Target, a bacterial transcriptional regulator or one domain of it: MGDFEVTRRTTIAADPARIHGFIDNFRQWRLWSPWEDADPQLARTYTGPESGLGARYTWRGNRKAGAGAMEIKADAEREIGIELVFEKPFKATNFVTFTLTPTAGGTEVTWRMTGTHSGLMGMLGKVFPIDNLIGKDFDKGLARLKTIAESA

Starting binder, a 92-residue miniprotein: VHLNFGINFFAFLGLVEIFSPMTADELERFVEKHDLPPLAIALLVEIFFIAHAPDDAPVFDDDDDYFTPEEQEELERLYQRLLRNYRARKAR

The two are predicted to dock like this:
């Protein structure tokens, strides 16, 4: 098994605190998340605090959306850490970090995901641009987050 | 056998998107072109059937099988066909 990392960034013309509020509350993810379109009948469950450390989200969908969970494991002014557990159809655990870096014109938001992969994933990476597939969804989500965070 | 392929959620979504327009013949040619080994064939056949599943498929419980018995039979037939082709290529 080896390690992998996918990272994407965008600059948003909004304060870090405003952006933080869209990320630290899983109910807000419906406004910007890249998998919003995967299953219009997705079953969503929210447990724990409404936002921040210990907030939990579970989804169950059709075969294309699968099932899994997220939990906020770290919550600081400029960093949110999330454990992402995919349960169906495949099992995987990944760590997702959002970093909010102030800039002259707003905030640089960095979406980073790390984990381990099997030798099979290494082989598939030779045939499919797996990091780009993941990064494409990250870019889509960050663009939507930018749009909503910059709106009035 | 329920192997853990270690496919994260976003990689899974991307692969489903790639396989949605593919026919079974196109999958077979892809597997042959890249000389994919049996474990990769098994994974891609599963993703292929997921990508072509009806959108109105029911929400899963943790204990439910991901494929119907009919889908399992079709999946197994395609897998065995691709596996036979792999073995024939390796026998040369």
């Amino acid at each position: 098994m080896g390690d992998f990392e996918v990272t994407r960034r965008t600059t948003i013309a909004a304060d870090p605190a405003r952006i933080h509020g869209f990320i630290d509350n899983f109910r807000q993810w419906r406004l910007w998340s890249p998998w919003e379109d995967a299953d219009p009948q997705l079953a969503r469950t929210y447990t724990g605090p409404e936002s921040g450390l210990g907030a939990r989200y579970t989804w169950r969908g059709n075969r294309k959306a699968g099932a899994g969970a997220m939990e906020i494991k770290a919550d600081a002014e400029r960093e949110i850490g999330i454990e992402l557990v995919f349960e169906k159809p495949f099992k995987a655990t990944n760590f997702v970090t959002f970093t909010l870096t102030p800039t002259a014109g707003g905030t640089e938001v960095t979406w980073r995901m790390t984990g381990t992969h099997s030798g099979l994933m290494g082989m598939l990476g030779k045939v499919f641009p797996i990091d780009n597939l993941i990064g494409k969804d990250f870019d889509k989500g960050l663009a939507r987050l930018k749009t909503i965070a910059e709106s009035a | 056998v329920h192997l853990n392929f270690g496919i994260n959620f976003f990689a899974f979504l991307g692969l489903v998107e790639i396989f949605s327009p593919m026919t079974a013949d196109e999958l077979e040619r892809f597997v042959e072109k890249h000389d994919l080994p049996p474990l990769a064939i098994a994974l891609l056949v599963e993703i292929f059937f997921i990508a072509h599943a009806p959108d109105d498929a029911p929400v899963f419980d943790d204990d439910d099988d991901y494929f119907t018995p009919e889908e399992q039979e079709e999946l197994e037939r395609l897998y065995q066909r691709l596996l036979r082709n792999y073995r024939a290529r390796k026998a040369r």

The site on the target includes a hydrophobic patch around Trp35, Phe86 and Ile134, a greasy stretch from Leu120 to Phe128, and loops carrying Arg63, Lys64, Pro89 and Phe90. The binder's first and third helices make much of the contact. All structures and binding effects here come from computation, not measurement. Each trial alters the template, the best design so far.

## Trial 1: F9H+F12Y

In binder helix 1, Phe9 lies against the target's Trp35, Trp59 and Phe86, and Phe12 against its Lys64, Phe86, Pro89 and Phe90. With both swaps applied, predicted binding is reduced. His9 keeps only Phe86, while Tyr12 loses Phe86 and hydrogen-bonds to the target's Arg63 backbone. That bond apparently cannot repay the lost aromatic packing.

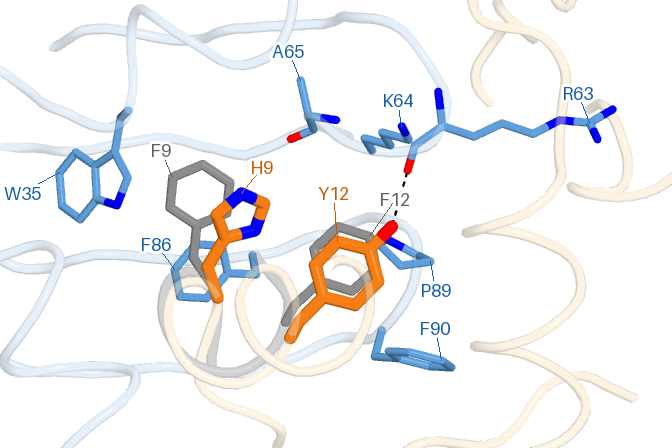
F9H+F12Y near target Trp35, Arg63, Phe86 and Phe90, with old side chains gray, new ones orange and target residues blue. Here and below, any dashes link polar atoms that lie close in one sampled model; a bond that most other predictions lack is treated as absent in the text.

## Trial 2: F9E+D55W

Binder Phe9 again gives up its aromatic ring, and loop residue Asp55 its salt bridge to target Lys64. The variant is predicted to bind less strongly. Glu9 reaches only target Phe86, and Trp55 finds no stable partner. Charge among aromatic rings and the broken bridge are both plausible costs.

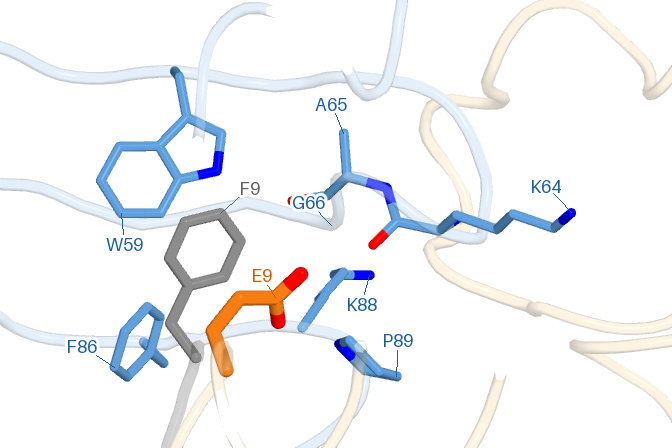
F9E with target Trp59, Lys64 and Phe86.

## Trial 3: F19K+I47K

Binder Phe19, in helix 1, touches target Phe128; Ile47, in helix 3, touches target Phe90. Once both become lysine, the modelled interaction is severely undermined. No reliable bound arrangement emerges, so new contacts are unknown. Charges may be poorly tolerated against these rings.

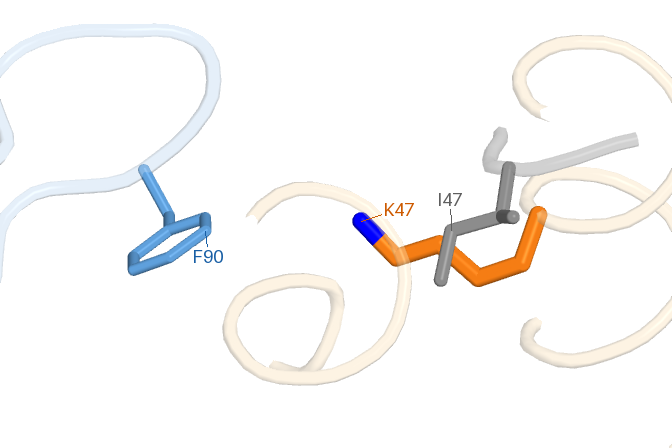
I47K beside target Phe90.

## Trial 4: F12L+F19Y

Binder Phe12 spans the target's Lys64, Phe86, Pro89 and Phe90, and Phe19 meets its Phe128. Against the template, this pair loses on predicted binding. Tyr19 keeps its partner, but Leu12 retains only Pro89, suggesting leucine is too small here. Binder Glu17 also loses its salt bridge to target Lys136.

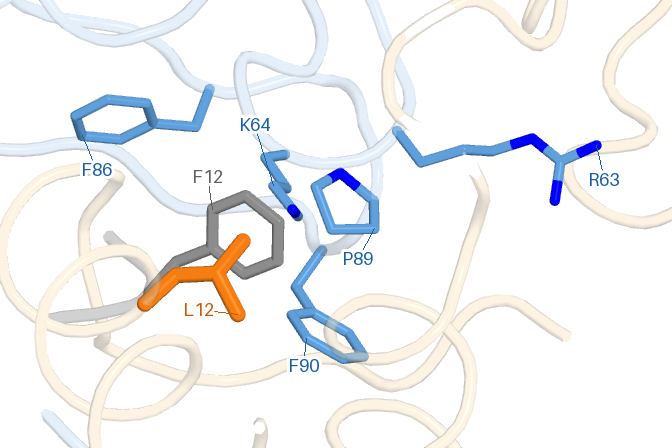
F12L with target Lys64, Phe86, Pro89 and Phe90.

## Trial 5: N8F+M22F

Both binder positions are in loops: Asn8 grazes target residues including Phe86, Asn94 and Ile134, while Met22 has no lasting contact. With these swaps, computed binding drops. Phe8 meets target Met121, but binder Ile7 loses that contact, and Phe22 stays unengaged. The new ring at 8 may simply displace its neighbor.

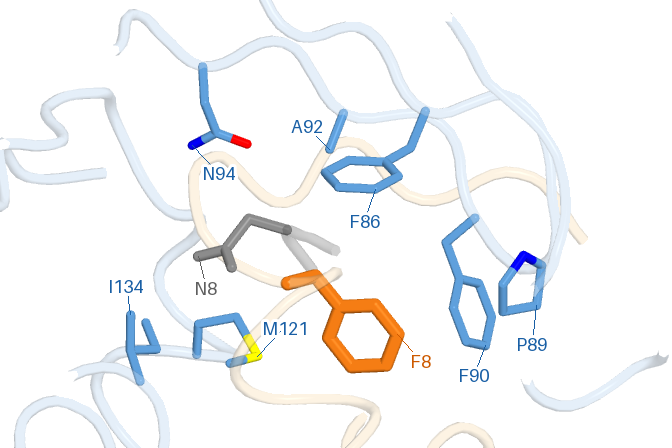
N8F near target Phe86, Asn94, Met121 and Ile134.

## Trial 6: F19W+L39A

Binder Phe19 rests on target Phe128, and Leu39, in helix 3, on target Leu120. The variant is expected to bind less strongly. Both partners are kept, though binder Glu17 loses its bridge to target Lys136. That loss, or alanine's smaller surface, could be responsible.

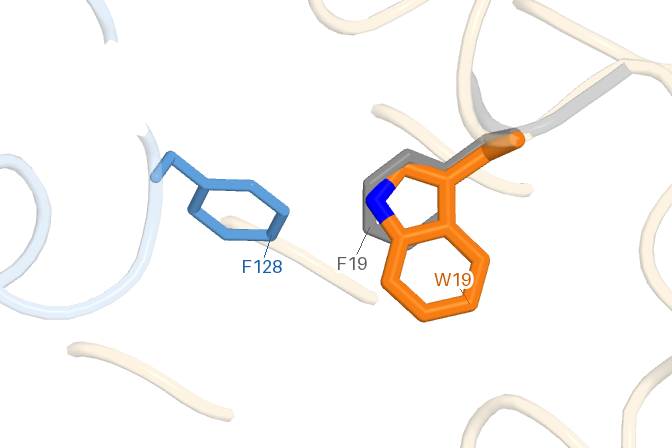
F19W beside target Phe128.

## Trial 7: L43V+L44F

In binder helix 3, Leu43 contacts the target's Phe90 and Leu120, and Leu44 its Phe128. Once the swaps are made, the predicted interaction weakens. Val43 loses both partners. Phe44 adds target Leu124, but binder Ile18 and Phe19 come away from Phe128. Valine seems too short, and the new ring may crowd its neighbors.

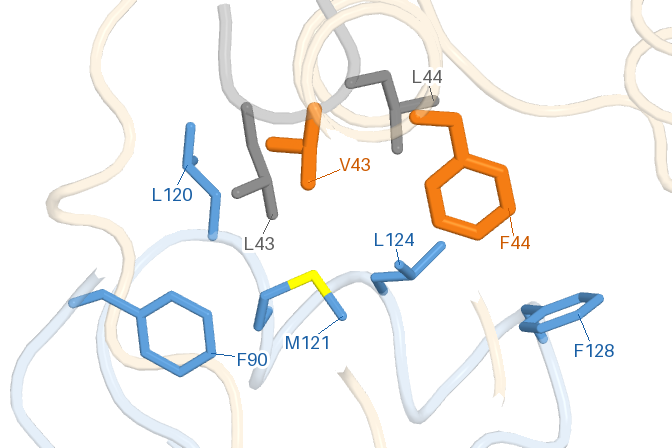
L43V+L44F with target Phe90, Leu120, Leu124 and Phe128.

## Trial 8: L13W+Y66W

Binder Leu13, in helix 1, skims the target's Trp35, Lys64 and Asp137. Binder loop residue Tyr66 lies along target Arg63, Lys88 and Pro89, hydrogen-bonding with Arg63. The template likely wins on predicted binding. Trp13 reaches target Ala38, and Trp66 keeps the packing but not the hydrogen bonds. Losing these, along with binder Glu17's salt bridge, may explain the decline.

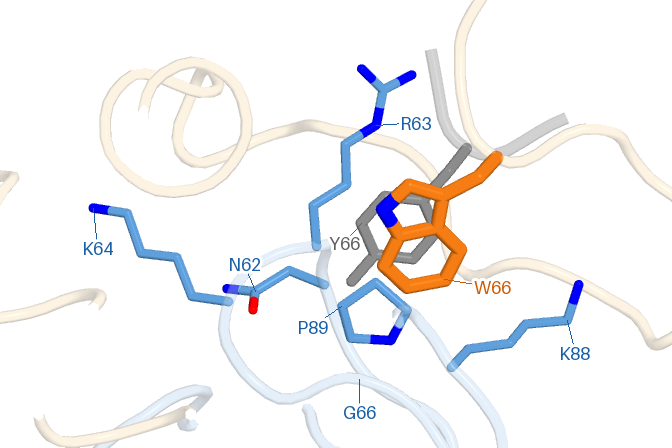
Y66W with target Arg63, Lys88 and Pro89.

## Trial 9: F12W+L43F

Binder Phe12 and Leu43 both touch target Phe90, among other partners. With both enlarged, modelled binding is reduced. Trp12 hydrogen-bonds to the target's Lys64 backbone and Phe43 adds target Met121 and Leu124, but binder Ile47 loses Phe90. Crowding is a possible reason why added contacts do not help.

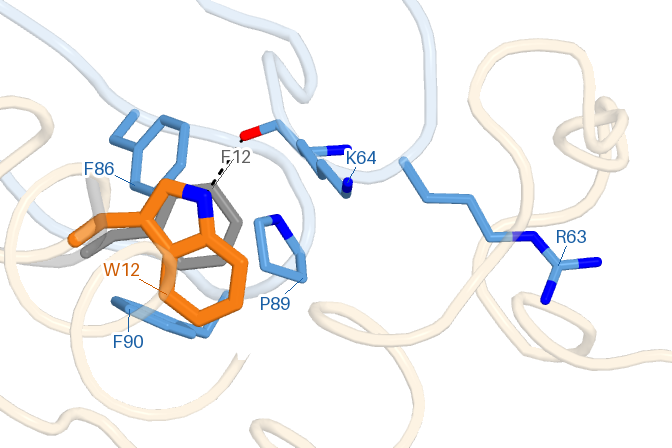
F12W with target Lys64, Phe86, Pro89 and Phe90.

## Trial 10: I47V+D64Y

Binder Ile47 sits against target Phe90, and loop residue Asp64 brushes target Lys88. The variant is predicted to bind about as strongly as the template, which stays. Contacts are unchanged, suggesting that a smaller hydrophobic residue suffices at 47 and that 64 is peripheral.

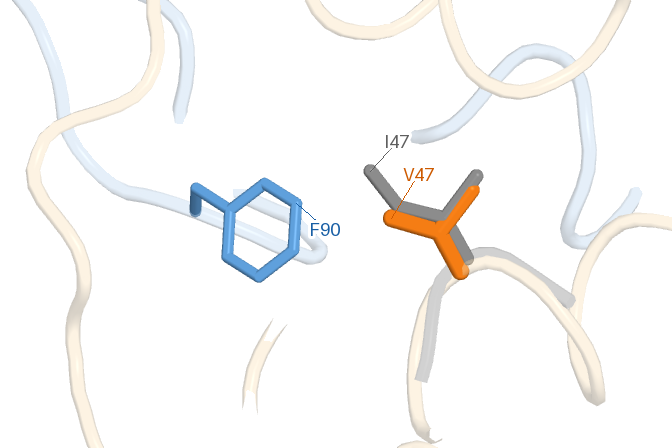
I47V beside target Phe90.

## Trial 11: I7F+T68E

In the binder's loops, Ile7 touches the target's Phe90 and Met121, and Thr68 grazes its Arg63. Once both are swapped, the computed interaction is weaker. Phe7 keeps the same partners and Glu68 forms no salt bridge. The contacts do not explain the loss.

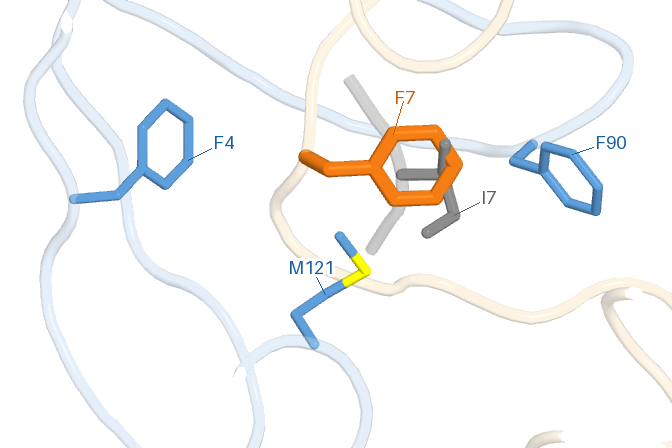
I7F with target Phe90 and Met121.

## Trial 12: L43N+A51V

In binder helix 3, Leu43 meets target Phe90 and Leu120, while Ala51's backbone hydrogen-bonds to target Lys64. Against the template, the pair loses on predicted binding. Val51 preserves the bond, but Asn43 loses Phe90 and nearby binder contacts shift. A polar amide probably suits this greasy surface poorly.

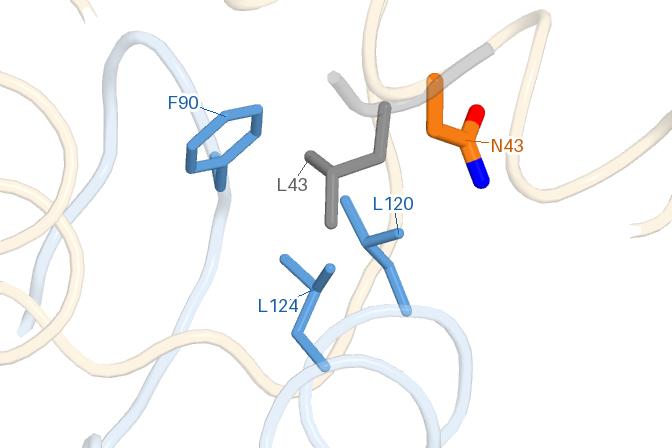
L43N with target Phe90, Leu120 and Leu124.

## Trial 13: L13R+F30L

Binder Leu13 only skims target Trp35, Lys64 and Asp137, while Phe30, in helix 2, covers target Val127 and Phe128. With these swaps, predicted binding is enhanced, and the variant becomes the template. Arg13 lies along Trp35, forms a salt bridge with Asp137 and hydrogen-bonds to the target's Pro34 backbone. Leu30 keeps both partners. Arginine's long stem and charged tip plausibly drive the gain, though neither swap is tested alone.

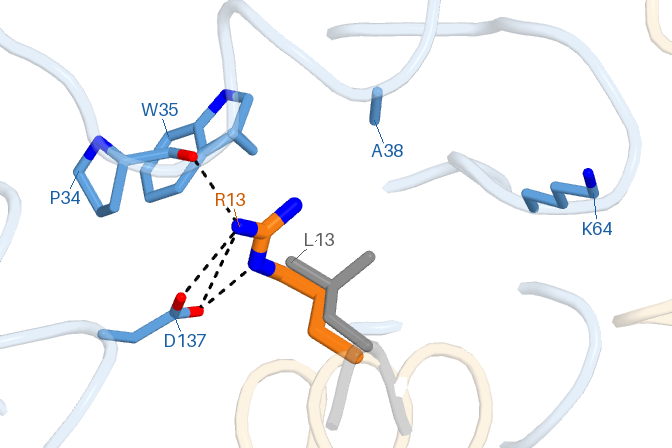
L13R with target Pro34, Trp35 and Asp137.

## Trial 14: A11L+R13D

In binder helix 1, Ala11 touches target Ile134, and Arg13 pairs with target Asp137. The variant is predicted to bind far less strongly. Asp13 bridges to target Lys140 but sits close to the like-charged Asp137. Leu11 merely brushes target Lys64, and binder Phe9, Phe10 and Phe12 all lose contacts. Repulsion may have shifted the helix.

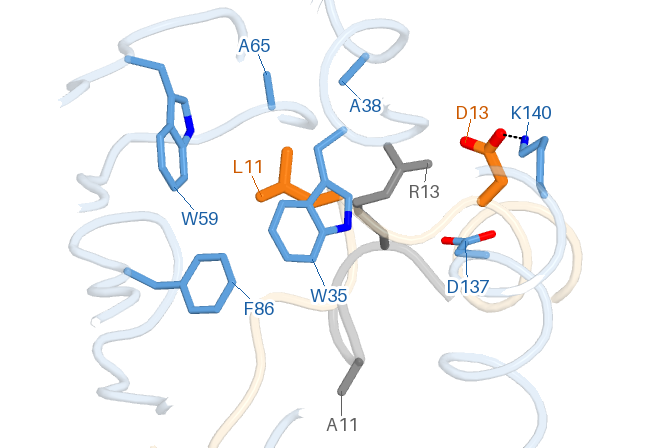
A11L+R13D with target Trp35, Asp137 and Lys140, the old binder superposed on the new pose.

## Trial 15: L15D+E46W

Binder Leu15, in helix 1, lies against the target's Phe128 and Ile130; Glu46, in helix 3, touches its Phe90. Once both are swapped, the modelled interaction is badly undermined, with no trustworthy placement of the binder. Burying aspartate against hydrophobic residues is a likely cause, though tryptophan's bulk may contribute.

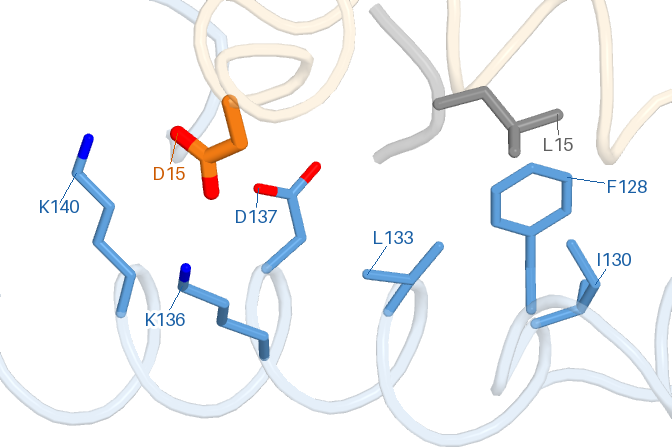
L15D near target Phe128, Ile130 and Leu133, the variant superposed on the earlier pose.

## Trial 16: A11L+A53L

Binder Ala11 touches target Ile134, and loop residue Ala53 grazes target Arg63 and Lys64. Against the template, this pair wins on predicted binding and is kept. Leu11 now reaches the target's Met121, Ile130, Leu133 and Ile134, apparently filling a hydrophobic hollow. Leu53 rests against Arg63, its backbone hydrogen-bonding to Lys64. Either swap may carry the gain. Since A11L helps or is at least tolerated here, R13D, or the combination, probably caused trial 14's loss.

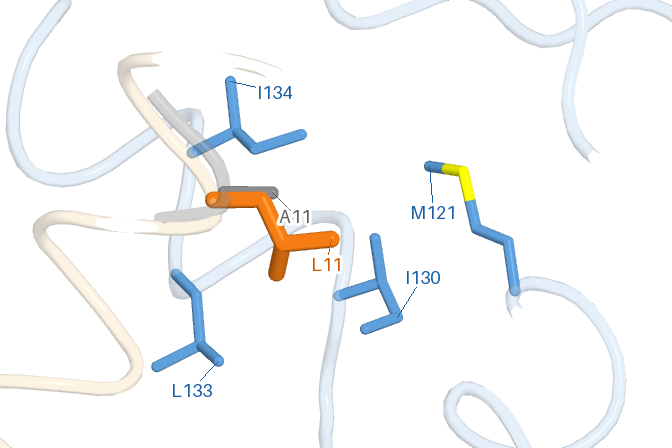
A11L with target Met121, Ile130, Leu133 and Ile134.

## What the target favors

The best design carries A11L+L13R+F30L+A53L and is predicted to bind far better than the start.

Final binder: VHLNFGINFFLFRGLVEIFSPMTADELERLVEKHDLPPLAIALLVEIFFIAHLPDDAPVFDDDDDYFTPEEQEELERLYQRLLRNYRARKAR

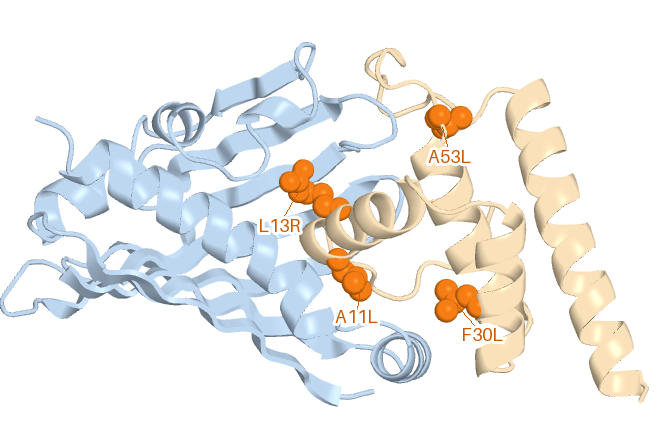
The final complex, with the target pale blue, the binder pale orange and side chains changed from the start as orange spheres.

The predictions favor a largely hydrophobic binder helix 1: phenylalanine at 9 and 12 around target Phe86, at 19 against target Phe128, and leucine at 11 and 15 along the target's Phe128 to Ile134 stretch. Binder Phe10, never varied, is extensively packed. At binder position 13, they favor arginine facing target Asp137.

In binder helix 3, Leu43 and isoleucine or valine at 47 suit target Phe90. The target's Arg63 and Lys64 accept packing and hydrogen bonds from binder Leu53 and Tyr66, and salt bridges from binder Glu71 and Asp55.

The predictions disfavor charged or polar side chains on the hydrophobic face, an acid beside target Asp137, and larger rings where packing is already close. Because swaps come in pairs, each single-position preference remains an inference.